Substitutions in a minibinder against a DUSAM domain-containing protein

The target is a DUSAM domain-containing protein from Archangiaceae.

Target sequence: MNEPHDWDKVLGLYARLERNEAIEPNADVHALCRRVARDVAISDDDAERALLTTQGTETLVREMRRRIFEGSRRLSRAFAESDRRKKSGDVAGAREVLEGVLAVEIVPLYRQHATTMLDYVDDPED

Starting binder: MKIKKKIDNFVRGFPEYIRKAVKELVLNGDIKKLKKKAKENGESEEFVDLVEVLSKVLKRKLRKER

The two are predicted to dock like this:
Amino acid sequence: MNEPHDWDKVLGLYARLERNEAIEPNADVHALCRRVARDVAISDDDAERALLTTQGTETLVREMRRRIFEGSRRLSRAFAESDRRKKSGDVAGAREVLEGVLAVEIVPLYRQHATTMLDYVDDPED
Amino acid sequence: MKIKKKIDNFVRGFPEYIRKAVKELVLNGDIKKLKKKAKENGESEEFVDLVEVLSKVLKRKLRKER
Repeated sequence: MNEPHDWDKVLGLYARLERNEAIEPNADVHALCRRVARDVAISDDDAERALLTTQGTETLVREMRRRIFEGSRRLSRAFAESDRRKKSGDVAGAREVLEGVLAVEIVPLYRQHATTMLDYVDDPED
Repeated sequence: MKIKKKIDNFVRGFPEYIRKAVKELVLNGDIKKLKKKAKENGESEEFVDLVEVLSKVLKRKLRKER
């Protein structure tokens, strides 16, 4: 698998916007945006409305990037802190950190990662 | 499915530098090399901790999926 992930492609589009370069609103870009919008819990209706205009598309790309960036940072902090608490014998505290992520996170992939880490925290085989 | 693809799927959503480090650690298993390289690159202790825990979680998940 050598093709970039859809999320990396969206981050590439965001990088173009940060360089003040236009995003060409072709069918491939629209299809990518629809797929990633679903991945980050943006409704199909909101995505379609955004894609009607160039400015809407740019706003959508920025919002998708924001959800990816904030989600990855939130999860990364939680994983490190949760593991630290587990190592110190504070399993309840380790769980609380991850439950805090699930209380605010809407992106399915990041919720799935938090759940996977909860399984790890509960596993005595560590 | 190849182990490299399973790693890539698991780390999806994390920044590229984290994904690369996790893949390297899982495939080669050399925590000392990771720590040395992180020190050379000025990476934080939290970076090393994160990569290590992600690798542990991934390895456990792969064992459970067998």

All structures and binding outcomes here are computed, and none is measured.

Candidate 1 is p.Glu52Pro, in binder helix 4, where the glutamate has no steady target contact. It is predicted to impair binding and is dropped. Proline gains no contact, and binder Arg12 loses its backbone hydrogen bond to target His113. Proline may distort the helix unfavorably at this spot.

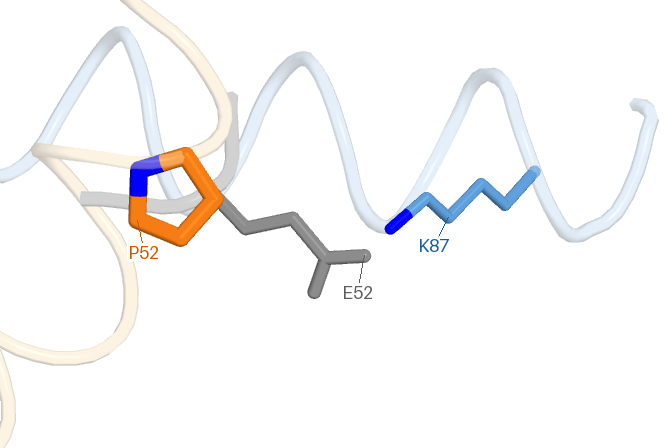
Binder p.Glu52Pro with target Lys87, showing the old side chain in gray, the new in orange and the target in blue. Each close-up shows one of several predicted models, with close polar atoms joined by dashes; the discussion ignores those that don't recur across predictions.

Candidate 2, p.Val53Ala, shortens a helix 4 side chain resting on target Phe79, Asp83 and Met117. It is expected to hurt greatly, so the start remains the running best. Alanine keeps only Asp83, and a new salt bridge from binder Lys56 to target Glu125 apparently cannot offset the lost hydrophobic packing.

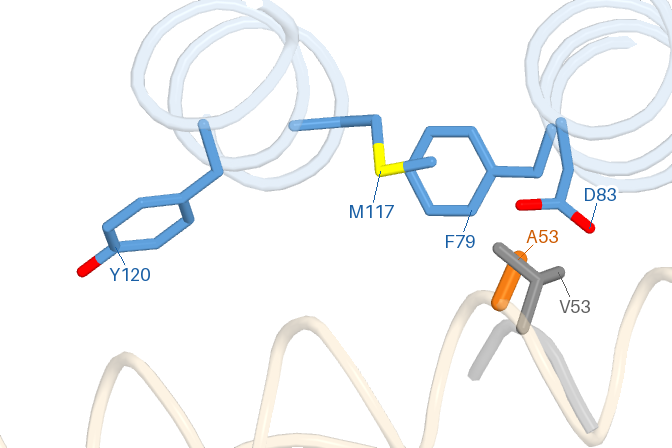
Binder p.Val53Ala with target Phe79, Asp83, Met117 and Tyr120.

Candidate 3, p.Glu46Asp/p.Val53Met, changes the same valine and a helix 4 glutamate with no steady partner. The pair is predicted to impair binding severely and is discarded. Asp46 forms a salt bridge with target Arg84, while Met53 trades target Phe79 for Tyr120. Methionine may be too long here, though neither substitution is isolated.

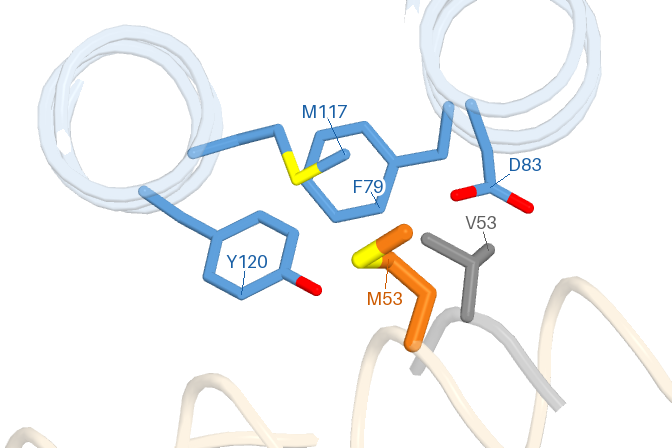
Binder p.Val53Met with target Phe79, Asp83, Met117 and Tyr120.

Candidate 4 is p.Arg12Lys/p.Val57Ile. Arg12, in helix 1, lies against target His5 and Leu109 and has a backbone hydrogen bond to His113; Val57, in helix 4, meets target Tyr120. The pair is expected to hurt and is not kept. Ile57 adds target Phe79 and Met117, but Lys12 gives up His5, possibly the more valuable contact.

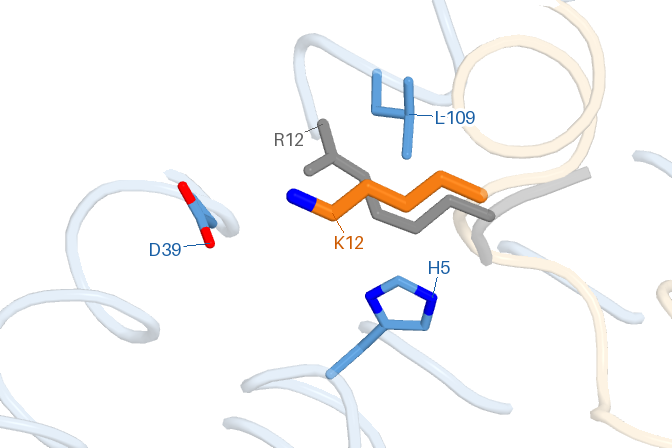
Binder p.Arg12Lys with target His5, Asp39 and Leu109.

In candidate 5, p.Phe10His/p.Arg19Phe, the helix 1 phenylalanine starts with a backbone hydrogen bond to target His113, and the helix 2 arginine with a salt bridge to target Asp8. Replacing them is predicted to impair binding sharply, so both stay. His10 only grazes His113 and Phe19 finds no steady partner. Losing both polar links is a likely cause.

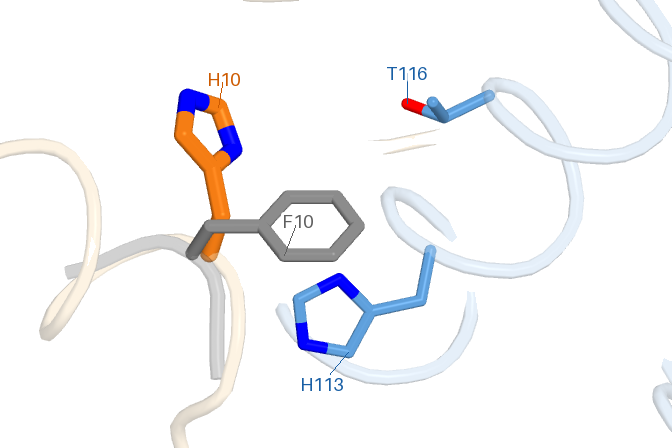
Binder p.Phe10His with target His113 and Thr116.

Candidate 6 is p.Arg12Leu/p.Arg60Trp. Arg12 contacts target His5, Leu109 and His113, while Arg60, in helix 4, lies along target Tyr120 and forms a salt bridge with Asp123. The pair is predicted to improve binding and becomes the running best. Leu12 loses the His113 bond but adds target Trp7. Trp60 covers target Asp119, Tyr120 and Asp123, hydrogen bonding to the last. Both plausibly bury more nonpolar surface against aromatic rings, and the credit cannot be divided.

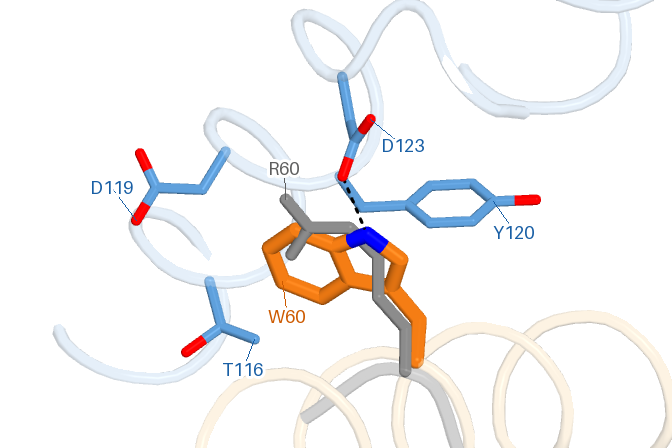
Binder p.Arg60Trp with target Thr116, Asp119, Tyr120 and Asp123.

Candidate 7, p.Phe10Tyr/p.Leu54Val, alters the ring now resting on target His113 and a helix 4 leucine against target Phe79. Binding is expected to stay about the same, and the running best stands. Tyr10 keeps the His113 contacts. Val54 scarcely reaches Phe79, but binder Phe14 now meets that ring, perhaps compensating.

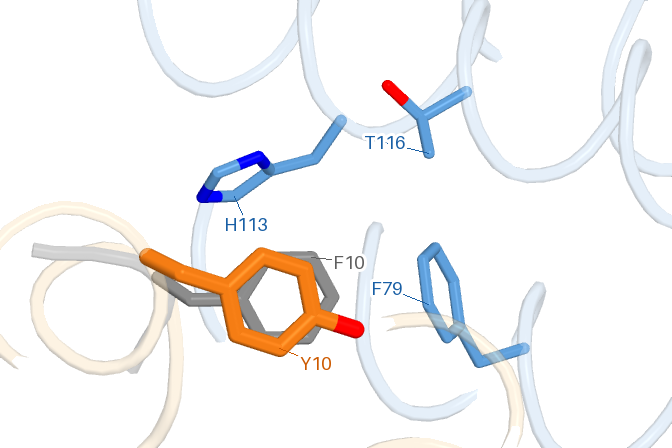
Binder p.Phe10Tyr with target Phe79, His113 and Thr116.

Candidate 8, p.Leu50Ala, trims a helix 4 residue touching target Ser76. It is expected to hurt badly and is dropped. Alanine still reaches Ser76, while binder Gly13 loses a backbone hydrogen bond to target Ser72. The contacts explain little, though leucine's bulk may support the binder's fold.

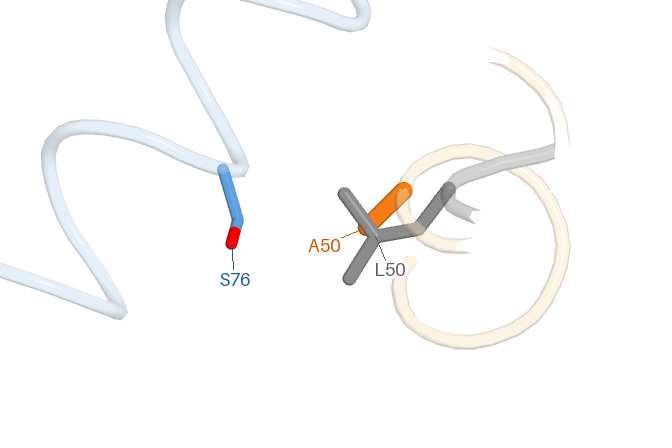
Binder p.Leu50Ala with target Ser76.

Candidate 9, p.Leu54Pro, replaces the leucine against target Phe79. It is predicted to improve binding and is carried forward. Proline only brushes Phe79, but in the loop after helix 1, binder Phe14 trades target Ser72 for Phe79 and binder Pro15 gains target Ser72 and Arg73. Although proline usually disrupts helices, here it may let that loop settle closer to the target.

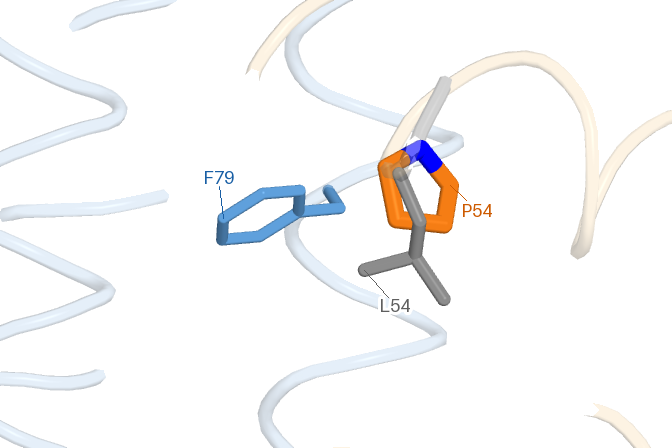
Binder p.Leu54Pro with target Phe79.

Candidate 10 is p.Leu50Ile/p.Val57Ile/p.Lys64His, all in helix 4. Leu50 now grazes target Ser76 and Ala80, Val57 sits against target Phe79, Met117 and Tyr120, and Lys64 forms a salt bridge with target Asp123. The set is predicted to impair binding greatly and is discarded. Ile50 skims Ser76, Ile57 keeps valine's partners, and His64 hardly reaches Asp123. The lost charge pair may matter, but either isoleucine could contribute.

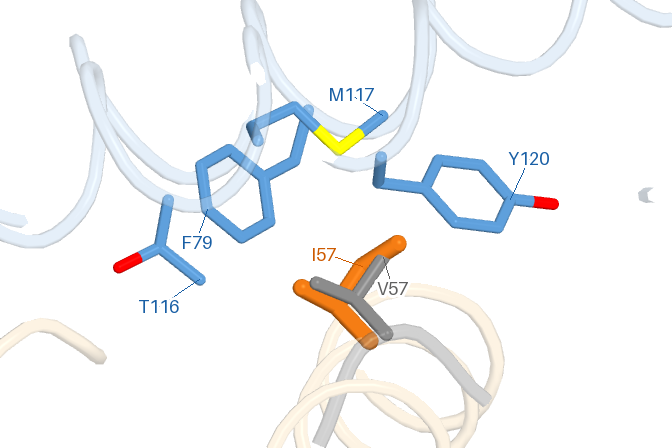
Binder p.Val57Ile with target Phe79, Thr116, Met117 and Tyr120.

Candidate 11 is p.Phe10Leu/p.Phe14Pro. Phe10 contacts target Phe79 and His113, and Phe14 lies across target Leu75, Ser76 and Phe79. The pair is expected to hurt severely and is not kept. The variant cannot be placed reliably on the target, so its contacts are unknown. Removing both rings may dismantle the central hydrophobic packing.

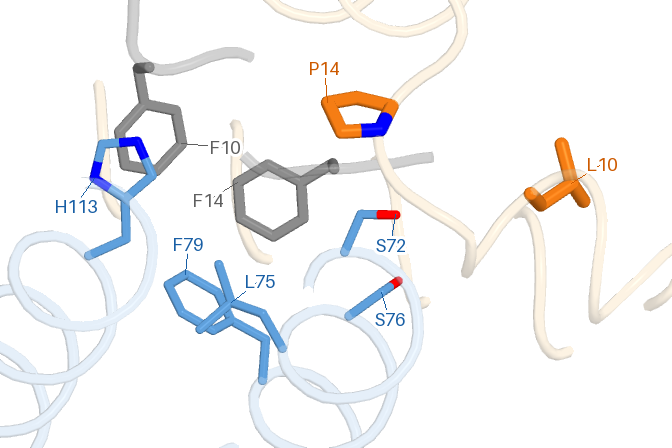
Binder p.Phe10Leu/p.Phe14Pro laid onto the earlier design's pose, with target Leu75, Ser76, Phe79 and His113.

Candidate 12 is p.Leu12Trp/p.Glu16Pro/p.Lys35Arg. Leu12 nestles among target His5, Trp7 and Leu109, Glu16 in helix 2 forms a salt bridge with target Arg73, and Lys35 in helix 3 has no steady contact. The combination is predicted to impair binding heavily and is dropped. Trp12 retains only His5, Pro16 just brushes target Leu11, and Arg35 stays uninvolved. Lost packing and the lost salt bridge are both plausible causes.

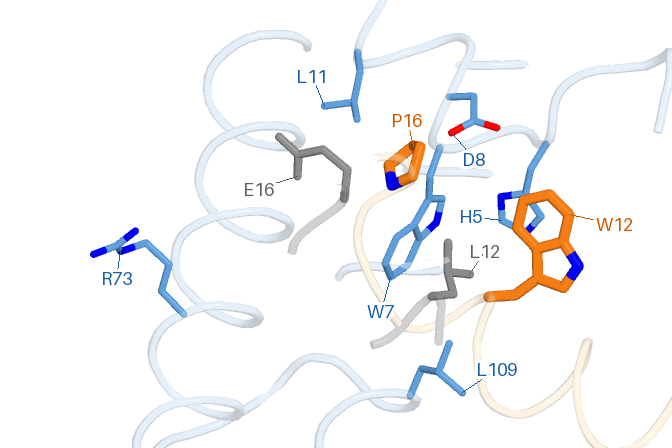
Binder p.Leu12Trp/p.Glu16Pro with target His5, Trp7, Leu11, Arg73 and Leu109.

Candidate 13, p.Leu12Trp/p.Glu16Pro/p.Tyr17His, changes the same leucine and glutamate, plus a helix 2 tyrosine lightly touching target Arg73. It too is expected to hurt greatly and is set aside. Trp12 meets target His5, Trp7 and Asp8, Pro16 meets target Phe69, and His17 has no steady partner. Both this candidate and the previous one lose the target Leu109 contact and the Arg73 salt bridge, suggesting a shared cause.

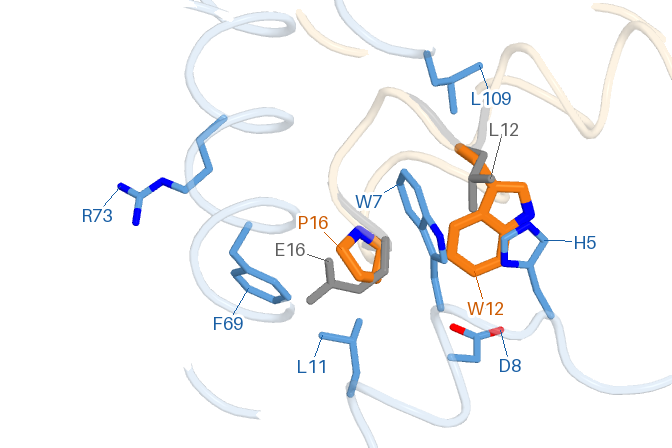
Binder p.Leu12Trp/p.Glu16Pro with target His5, Trp7, Asp8, Phe69, Arg73 and Leu109.

Candidate 14, p.Asn9Glu, changes a helix 1 residue with a backbone hydrogen bond to target His113. Predicted binding is essentially unchanged, and asparagine stays. Glutamate keeps the bond, which presumably depends little on the side chain.

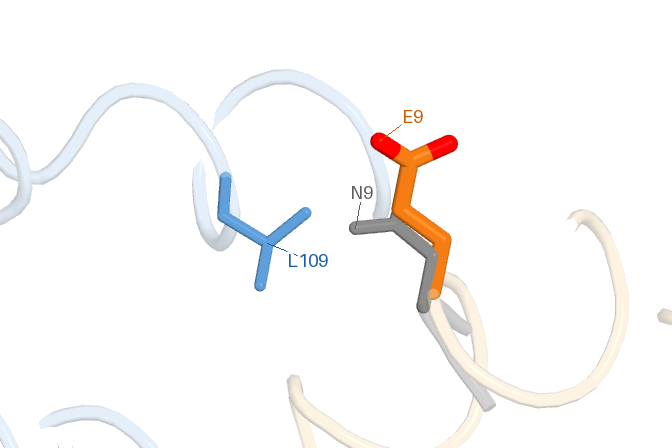
Binder p.Asn9Glu with target Leu109.

Candidate 15 is p.Lys36Glu/p.Ser44Pro/p.Val53Ala. Lys36 in helix 3 and Ser44 in the following loop lack steady target contacts, while Val53 now touches target Phe79 and Asp83. The set is expected to help and becomes the running best. Glu36 and Pro44 gain no partners, Ala53 keeps both of valine's, and binder Pro54 settles onto Phe79. Unlike in candidate 2, alanine sacrifices no contact, perhaps because of the neighboring proline. The gain could also come from the other substitutions acting on the fold.

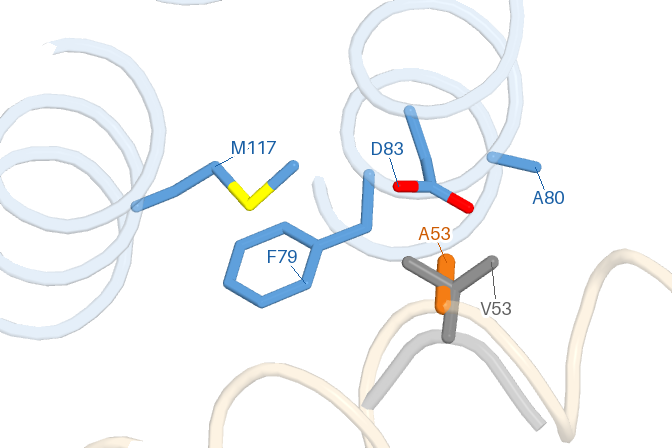
Binder p.Val53Ala with target Phe79, Ala80, Asp83 and Met117.

Candidate 16, p.Pro54Leu, restores the original residue where proline rests on target Phe79. The reversal is predicted to impair binding greatly, so proline stays. Leucine also touches Phe79, but binder Phe10, Leu12 and Phe14 lose their packing against target His113, Trp7 and Phe79, respectively. This supports an indirect role for proline in seating that segment.

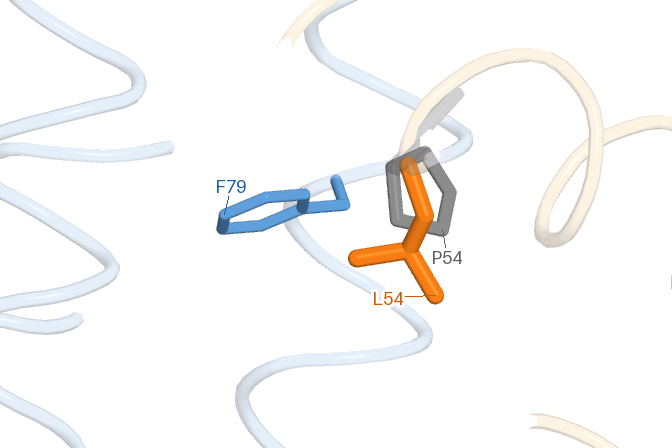
Binder p.Pro54Leu with target Phe79.

Candidate 17, p.Leu50Ala/p.Pro54Leu, changes residues lying against target Ser76 and Phe79, respectively. It is expected to hurt severely and is discarded. Both contacts persist, yet binder Phe14 leaves Phe79 and binder Pro15 leaves target Arg73 and Ser76. Again the cost seems to fall on the loop.

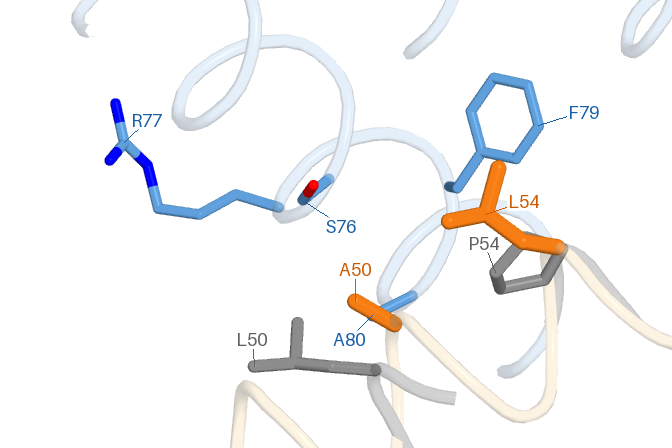
Binder p.Leu50Ala/p.Pro54Leu with target Ser76, Arg77, Phe79 and Ala80.

Candidate 18, p.Leu12Ile, reshapes the side chain among target His5, Trp7 and Leu109. It is predicted to leave binding about level, and leucine is retained. Isoleucine keeps only His5, so the contacts do not explain this tolerance.

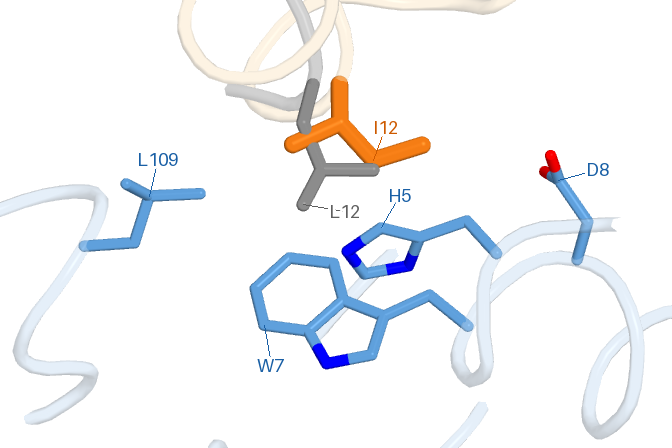
Binder p.Leu12Ile with target His5, Trp7, Asp8 and Leu109.

The overall best is candidate 15, carrying p.Arg12Leu/p.Lys36Glu/p.Ser44Pro/p.Val53Ala/p.Leu54Pro/p.Arg60Trp. Together these are predicted to improve binding greatly over the start, and the interface is modelled with confidence.

Final binder: MKIKKKIDNFVLGFPEYIRKAVKELVLNGDIKKLKEKAKENGEPEEFVDLVEAPSKVLKWKLRKER

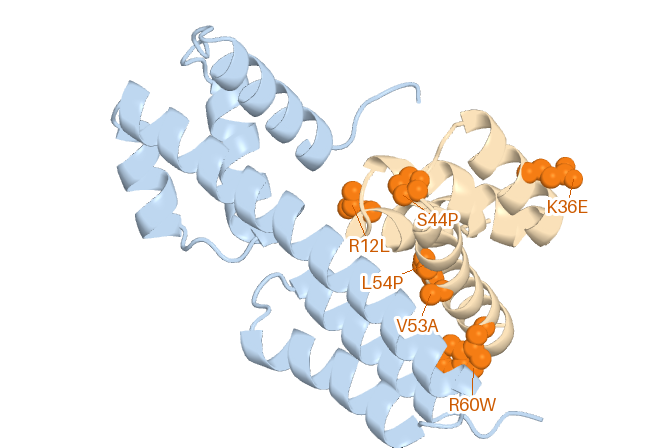
The final complex, with the target in pale blue, the binder in pale orange and side chains that differ from the start as orange spheres.

The predictions favor a binder that covers target Phe79 and its surroundings with nonpolar side chains from two directions. On one side, binder position 10 offers an aromatic ring to target His113, position 12 offers leucine or isoleucine near target His5, and binder Phe14 and Pro15 lie along the target helix from Ser72 to Phe79. On the other, binder helix 4 supplies Leu50, Pro54 and Val57, with Trp60 against target Tyr120. Single substitutions support Leu50 and Pro54 most directly, while most other preferences rest on combined changes.

Around this patch, the favored design pairs binder Glu16, Arg19, Lys56 and Lys64 with the oppositely charged target Arg73, Asp8, Asp83 and Asp123, respectively. The predictions disfavor combinations that break the pairs at binder positions 16, 19 or 64, remove both rings at 10 and 14, or include tryptophan at 12. They also disfavor alanine at 50, proline at 52 and a return to leucine at 54. Alanine at 53 depends on context: costly in the starting design, it is accommodated in the one that also carries Pro54.